# Minibinder variants against a Xenopus pentraxin domain

The target was the pentraxin (PTX) domain of the pentraxin fusion protein from Xenopus laevis.

Target sequence: TNKSFMFPKESDINHVKLLPEKAMSLKAFTLCMKVLLNVPENRETILFSYRTMFYDELNLWIERDGRIGLYMSGDGIIFPRMKFKSEWNHLCLTWESKYGRTEFWLNGRRSATKVYHQKNTVRSGGIVLLGQDQDSYGGDFDKTQSFVGQIKDLKMWNKVLPLRSLKSLFKGREIGNGNIFDWSSLSYSMIGNVAEV

Starting binder sequence: MKEDLDNDNPELRKALKEALKKFENTIIEKLDGKKVKVKAKAAKKKGNRYIIEVEIDGKLVRFNIPAKLEGLEFLILKYIRRAILKIQ

A model of the two together, with the target as the first chain:
Amino acid sequence: TNKSFMFPKESDINHVKLLPEKAMSLKAFTLCMKVLLNVPENRETILFSYRTMFYDELNLWIERDGRIGLYMSGDGIIFPRMKFKSEWNHLCLTWESKYGRTEFWLNGRRSATKVYHQKNTVRSGGIVLLGQDQDSYGGDFDKTQSFVGQIKDLKMWNKVLPLRSLKSLFKGREIGNGNIFDWSSLSYSMIGNVAEV
Amino acid sequence: MKEDLDNDNPELRKALKEALKKFENTIIEKLDGKKVKVKAKAAKKKGNRYIIEVEIDGKLVRFNIPAKLEGLEFLILKYIRRAILKIQ
Repeated sequence: TNKSFMFPKESDINHVKLLPEKAMSLKAFTLCMKVLLNVPENRETILFSYRTMFYDELNLWIERDGRIGLYMSGDGIIFPRMKFKSEWNHLCLTWESKYGRTEFWLNGRRSATKVYHQKNTVRSGGIVLLGQDQDSYGGDFDKTQSFVGQIKDLKMWNKVLPLRSLKSLFKGREIGNGNIFDWSSLSYSMIGNVAEV
Repeated sequence: MKEDLDNDNPELRKALKEALKKFENTIIEKLDGKKVKVKAKAAKKKGNRYIIEVEIDGKLVRFNIPAKLEGLEFLILKYIRRAILKIQ
């Protein structure tokens, strides 16, 4: 569908819980989504929160200075600043365990590759949320970092997509469904003042 | 370290102090092997959260966490590591 999730205002309640089609036991992934940001400058904003009982297993956010941060299981990295548009932005994050190759893509442009979380895994048993960062398992939200705006076209694969496929995706072409998440078949629950628009 | 903790839960207050003591004048190694000095400077309770101020290589950074026992040390470490990222 071409609908989006609308997060209308800063909130410590509003979120969308996602149910993955495969267990989040991963040695690689590609996570993509489109976002329309409606937040002031210099405001931290959560993009994707996957937390197990013990760890922020995959946490992606926009830092107050506009840089993208990634936290996986006890340590994090921050990517060099990339300019978000005032309109829809299409972002992807890729990671693979063997060499730790980690890349962020924004609107078809790739960040420098970072070596991160090498020889580790993303572990299953967690909760996936859009709209809120999880300071506990499934809860303890902080409204000052909540997402405000719209999210659509979320897809996730348990592999790093080939470069050709990523470029096609950024051009708006069909490249097949995500096998962890795909927008067309997404299983989700909306909590609080969240709407489909 | 300065404290402004109105307190209905002495066990939680003690746990917070013990967790923050581990970051009193502490050195943390970054992924690139470089080391930073971290010092807890202040803690204040605001509603159901603690606002914590730390100094990282001379720069003050503030974060907040739930005022709960569950995962307290893990959250403090998480936000300190995120704070280290911000000063790069």

All structures and binding outcomes here were predicted by computer, and none was measured.

## Strand 5, the adjoining loop and helix 2

P66N+Y79R+L85R was predicted to bind much more weakly than the starting design, the initial incumbent. Binder Pro66 had rested against target Asp135 and Asp140, while Tyr79 on helix 2 hydrogen-bonded to target Asp133 and Asp135. Binder Leu85 had covered a hydrophobic patch formed by target Trp61, Gly76, Ile77 and Ile78. The mutant could not be placed reliably, so its contacts were unknown.

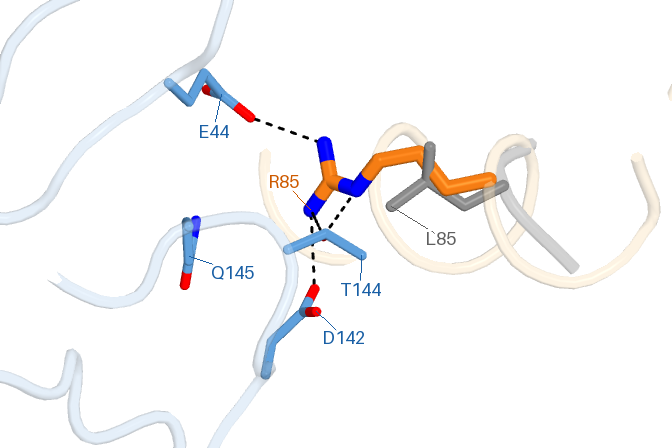
L85R near target Glu44, Asp142 and Gln145, with the old binder overlaid on the new pose (old side chain gray, new orange, target residues blue). Throughout, dashed lines are the polar contacts of just the one model drawn; only those that persist from model to model count as bonds in the text.

Predicted affinity also fell sharply with P66R+K68H+K78H. Binder Lys68 had formed a salt bridge with target Asp140, and binder Lys78 with target Asp56 and Asp133. No dependable pose emerged, but histidine, shorter and mostly neutral, was probably a poor replacement between two carboxylates at position 78.

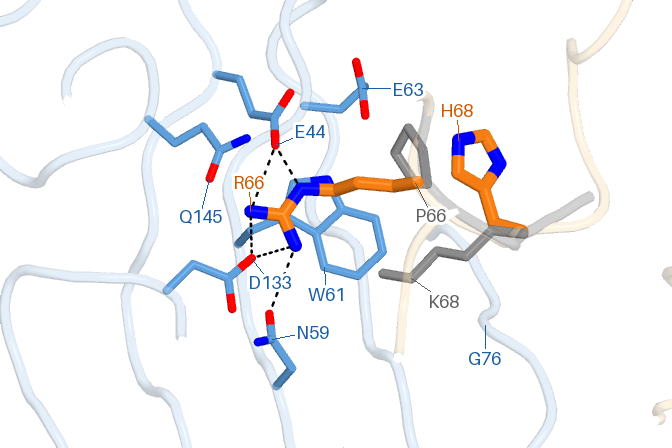
P66R+K68H near target Glu44, Trp61 and Glu63, with the old binder overlaid on the new pose.

K68Y+L75K+K78M had a strongly negative predicted effect. It removed the same two lysines, along with binder Leu75, which had lain against target Asp135. The binding mode became uncertain, perhaps because methionine offers lysine's reach without its charge.

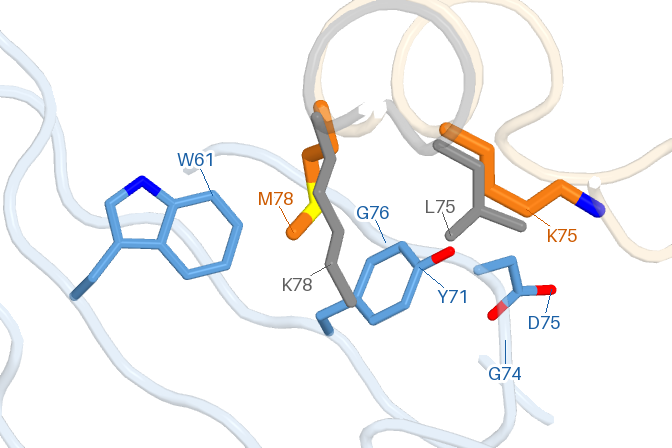
K78M+L75K near target Trp61, Tyr71 and Asp75, with the old binder superimposed on the new pose.

P66R+K68H+L85I was expected to reduce affinity. Binder Arg66 took over the salt bridge to target Asp140, and His68 bonded to the target's Asp135 backbone, but binder Arg49 lost its bridge to that aspartate. Binder Ile85 reached only Gly76 and Ile77 of the target patch, suggesting that leucine's shape fitted better.

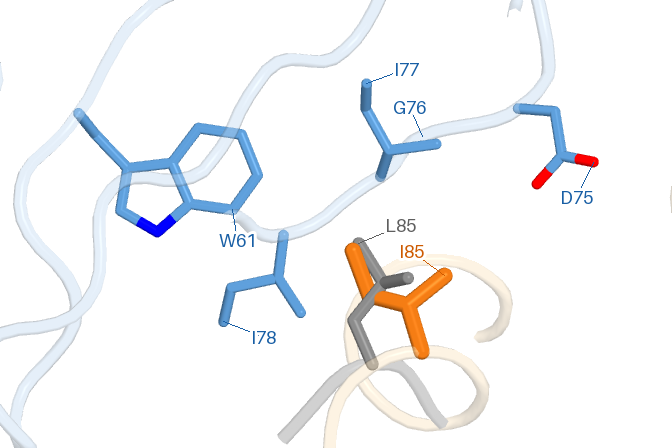
L85I beside target Trp61, Gly76, Ile77 and Ile78.

For L75R+Y79H+Q88W, predicted affinity fell steeply. Binder Leu75 and Tyr79 had both leaned on target Asp135, and the binder's Gln88 backbone had bonded to target Arg67. With no trustworthy pose the cause remained unclear, though adding arginine near an acid was evidently not enough.

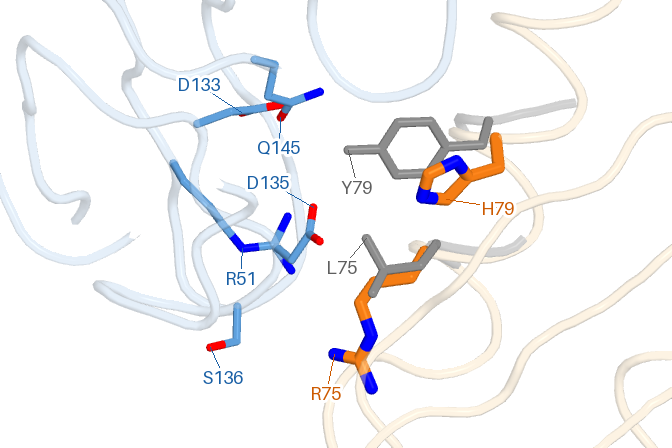
L75R+Y79H beside target Asp133, Asp135 and Ser136.

## The loop at position 31 and the ends of helix 2

L31R+R62E+K86R was predicted to bind more tightly and became the incumbent. Binder Leu31 had simply touched target Asp75 and Tyr116. Arginine kept those contacts and added, on the target, a salt bridge to Asp75, packing against Ile77 and a hydrogen bond to the Val115 backbone. Binder Arg86 preserved the bridge to target Glu63 despite approaching target Arg64, while binder Glu62 made no lasting contact. Arg31 offered a plausible explanation, but was not tested alone.

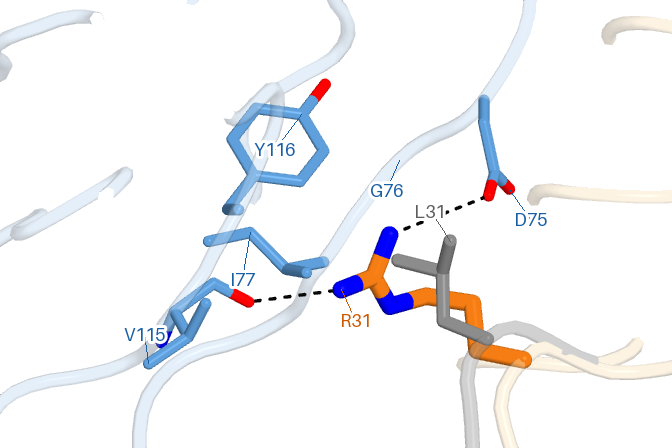
L31R beside target Asp75, Ile77, Val115 and Tyr116.

N64S+F74Y+Q88E left predicted affinity about the same and was not kept. Binder Phe74 had lacked a consistent partner, whereas tyrosine lay against target Tyr55 and hydrogen-bonded to target Asp56 and the Ser73 backbone. Binder Ser64 retained the bond to target Asp142, and position 88 still only grazed target Arg67. The new contacts may have been offset, since binder Arg81 lost its bridge to target Asp75.

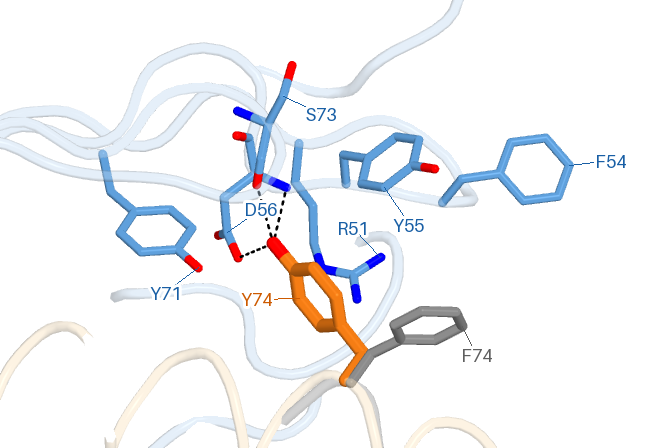
F74Y beside target Tyr55, Asp56 and Ser73.

L75K+R81H+R86W was expected to reduce affinity greatly. Besides replacing Leu75, it removed the binder arginines that had paired with target Asp75 and Glu63. Those losses may have contributed, but no credible complex was available to show how.

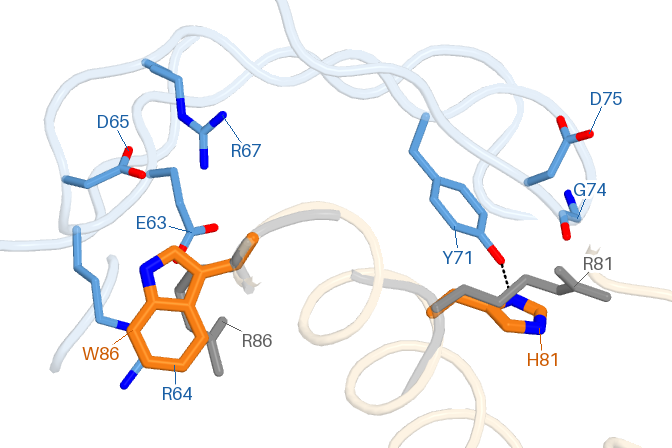
R86W+R81H beside target Glu63, Arg67, Gly74 and Asp75.

The predicted effect of P66N+K68R+R86D was also strongly negative. Binder Asp86 paired with target Arg64 and Arg67, but gave up the bridge to target Glu63 and sat near both that acid and target Asp65, where repulsion seemed likely. Binder Asn66 and Arg68 both contacted target Asp140, yet binder Arg49 lost its links to target Asp135 and Phe141. Either region could have been responsible.

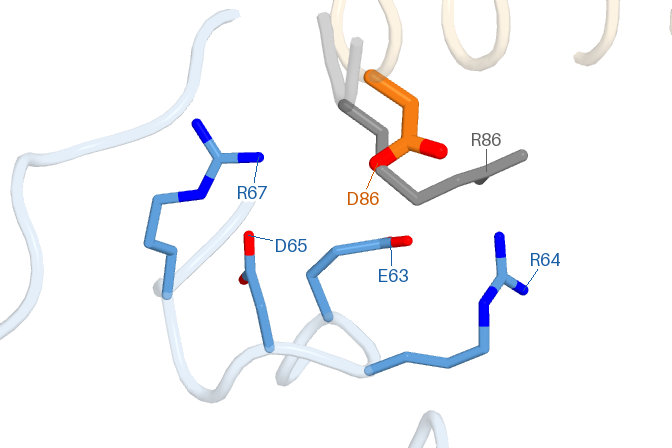
R86D among target Glu63, Arg64, Asp65 and Arg67.

R31P+N64S+K68I was predicted to bind about as tightly as the incumbent, which stayed. All three new residues merely brushed the target, giving up polar contacts that included those to its Asp75, Ser136 and Asp142. Meanwhile binder Arg49 gained a bridge to target Asp142, and binder Phe74 settled against target Phe54 and Tyr55, possibly compensating. Neither Arg31 nor Lys68 therefore appeared indispensable to the binder.

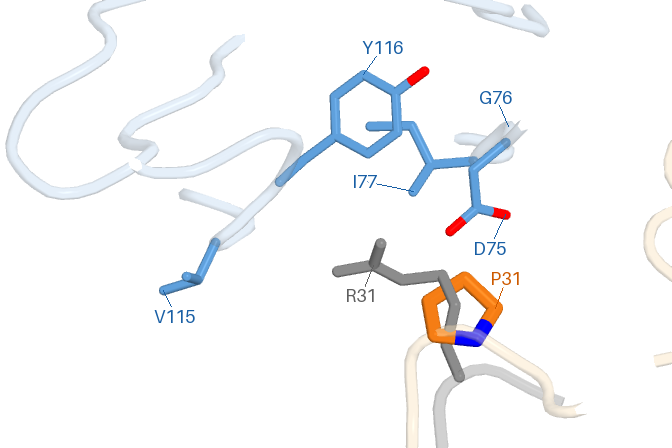
R31P beside target Asp75, Gly76 and Ile77.

## Helix 2 and the target's acidic and aromatic surface

With N64Y+L75H+K78Y, predicted affinity fell a long way. Rings replaced the binder side chains that had met target Asp142, Asp135 and the Asp56/Asp133 pair, respectively. As in the earlier mutants lacking Lys78, no reliable pose was found, consistent with a need for charge there.

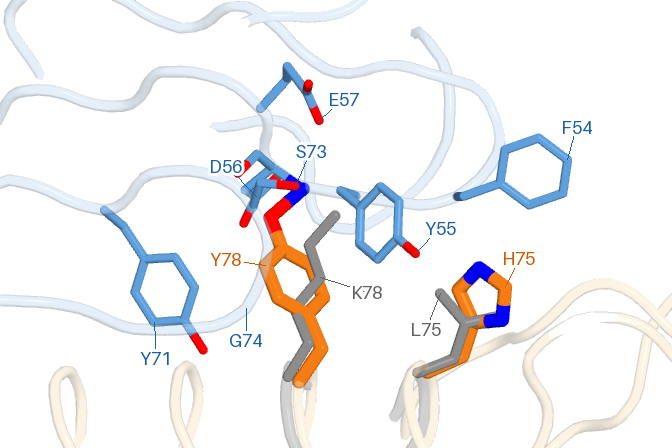
K78Y+L75H near target Tyr55, Asp56 and Tyr71, with the old binder overlaid on the new pose.

P10E+I27E+Y79K had a roughly neutral predicted effect and was not carried forward. Binder positions 10 and 27 had no persistent target contact before or after. Lys79 replaced tyrosine's hydrogen bond and packing at target Asp135 with a salt bridge, apparently a fair exchange.

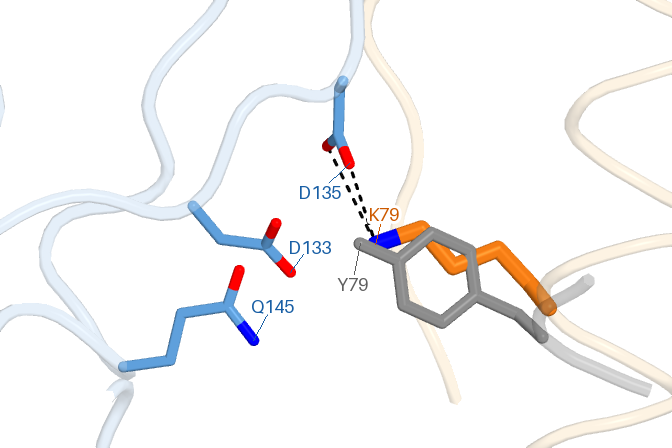
Y79K beside target Asp133, Asp135 and Gln145.

Predicted affinity rose with K30M+N64S+F74Y, making it the incumbent. Binder Tyr74 again engaged target Tyr55, Asp56 and Ser73, its hydroxyl allowing bonds that phenylalanine cannot make. Binder Ser64 only skimmed target Asp142, which gained a bridge from binder Arg49, and binder Tyr79 added a bond to target Gln145. The earlier, neutral N64S+F74Y mutant had carried Q88E instead of K30M. Neither position made much contact, so their direct interactions did not explain the difference.

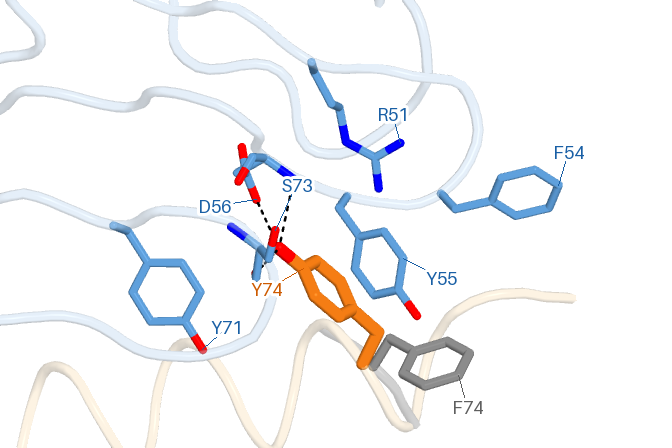
F74Y with target Tyr55, Asp56, Tyr71 and Ser73.

K68H+L75N+R82S was predicted to bind far more weakly. Binder Arg82 had bridged target Glu44 and Asp133 while lying against target Trp61 and Tyr71, and serine scarcely reached the surface. Binder His68 and Asn75 still found hydrogen bonds, to target Asp140 and the Asp135 backbone. Losing arginine's length and charge was a likely cause, although every other mutant lacking Leu75 had also fared badly.

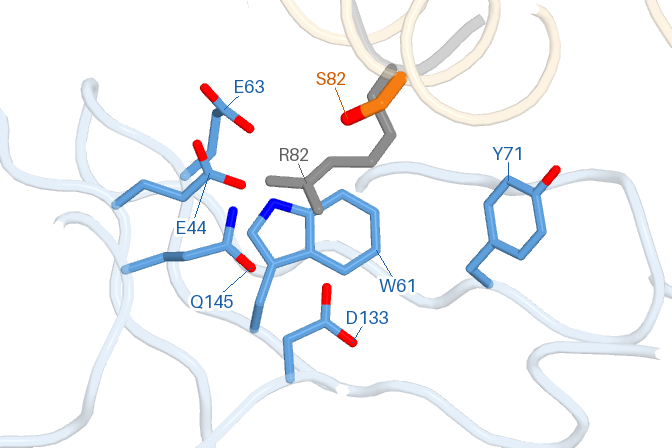
R82S beside target Glu44, Trp61, Tyr71 and Asp133.

L77R+R81I+I87L was expected to enhance affinity slightly and was kept. Binder Arg81 had bonded to the target's Gly74 backbone, whereas isoleucine rested on target Tyr71, a reasonable partner for a nonpolar side chain. Binder Arg77 came only lightly into contact, and binder Leu87 stayed unengaged. Binder Arg31 also regained its bridge to target Asp75, so the small gain had no single clear source.

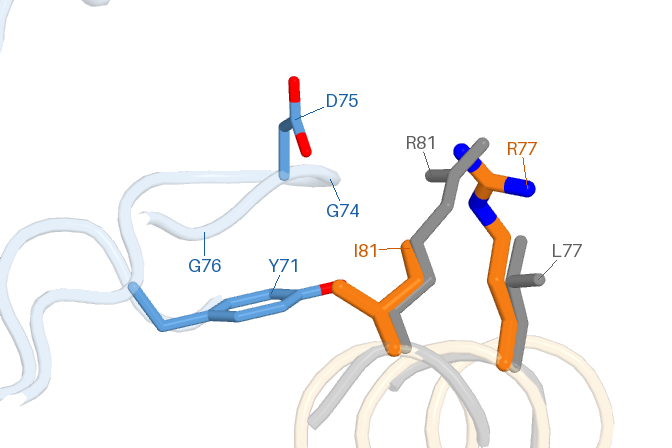
R81I+L77R beside target Tyr71, Gly74 and Asp75.

## The whole interface

That mutant was the best overall. It carried K30M+L31R+R62E+N64S+F74Y+L77R+R81I+K86R+I87L and was predicted to bind far more tightly than the start, with a confidently modelled interface.

Final binder sequence: MKEDLDNDNPELRKALKEALKKFENTIIEMRDGKKVKVKAKAAKKKGNRYIIEVEIDGKLVEFSIPAKLEGLEYLIRKYIIRAILRLQ

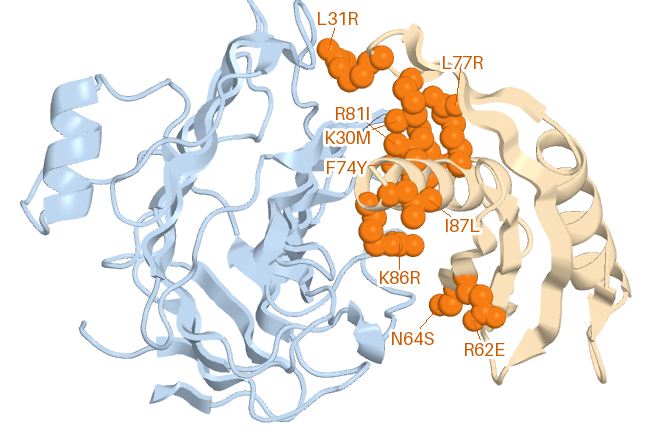
The final complex, with the target pale blue, the binder pale orange and side chains that differ from the start as orange spheres.

The predictions favored long, positive side chains aimed at specific target acids: binder Lys78 at target Asp56 and Asp133, binder Arg82 at target Glu44 and Asp133, binder Arg86 at target Glu63, and binder Arg49 at target Asp135. Binder Arg31 suited target Asp75, but was replaceable.

Around those charges, they favored leucine at binder position 85 over target Ile77 and Ile78, and binder Pro66 and Leu75 against target Asp135, with tyrosine or lysine at 79. More tentatively, they supported binder Tyr74 beside target Tyr55 and Asp56, and binder Ile81 on target Tyr71.

They disfavored mutants that removed binder Lys78 or Arg82, replaced Pro66, Leu75 or Leu85, or put aspartate or tryptophan at 86. Because substitutions always came in groups, each of these preferences remains an inference.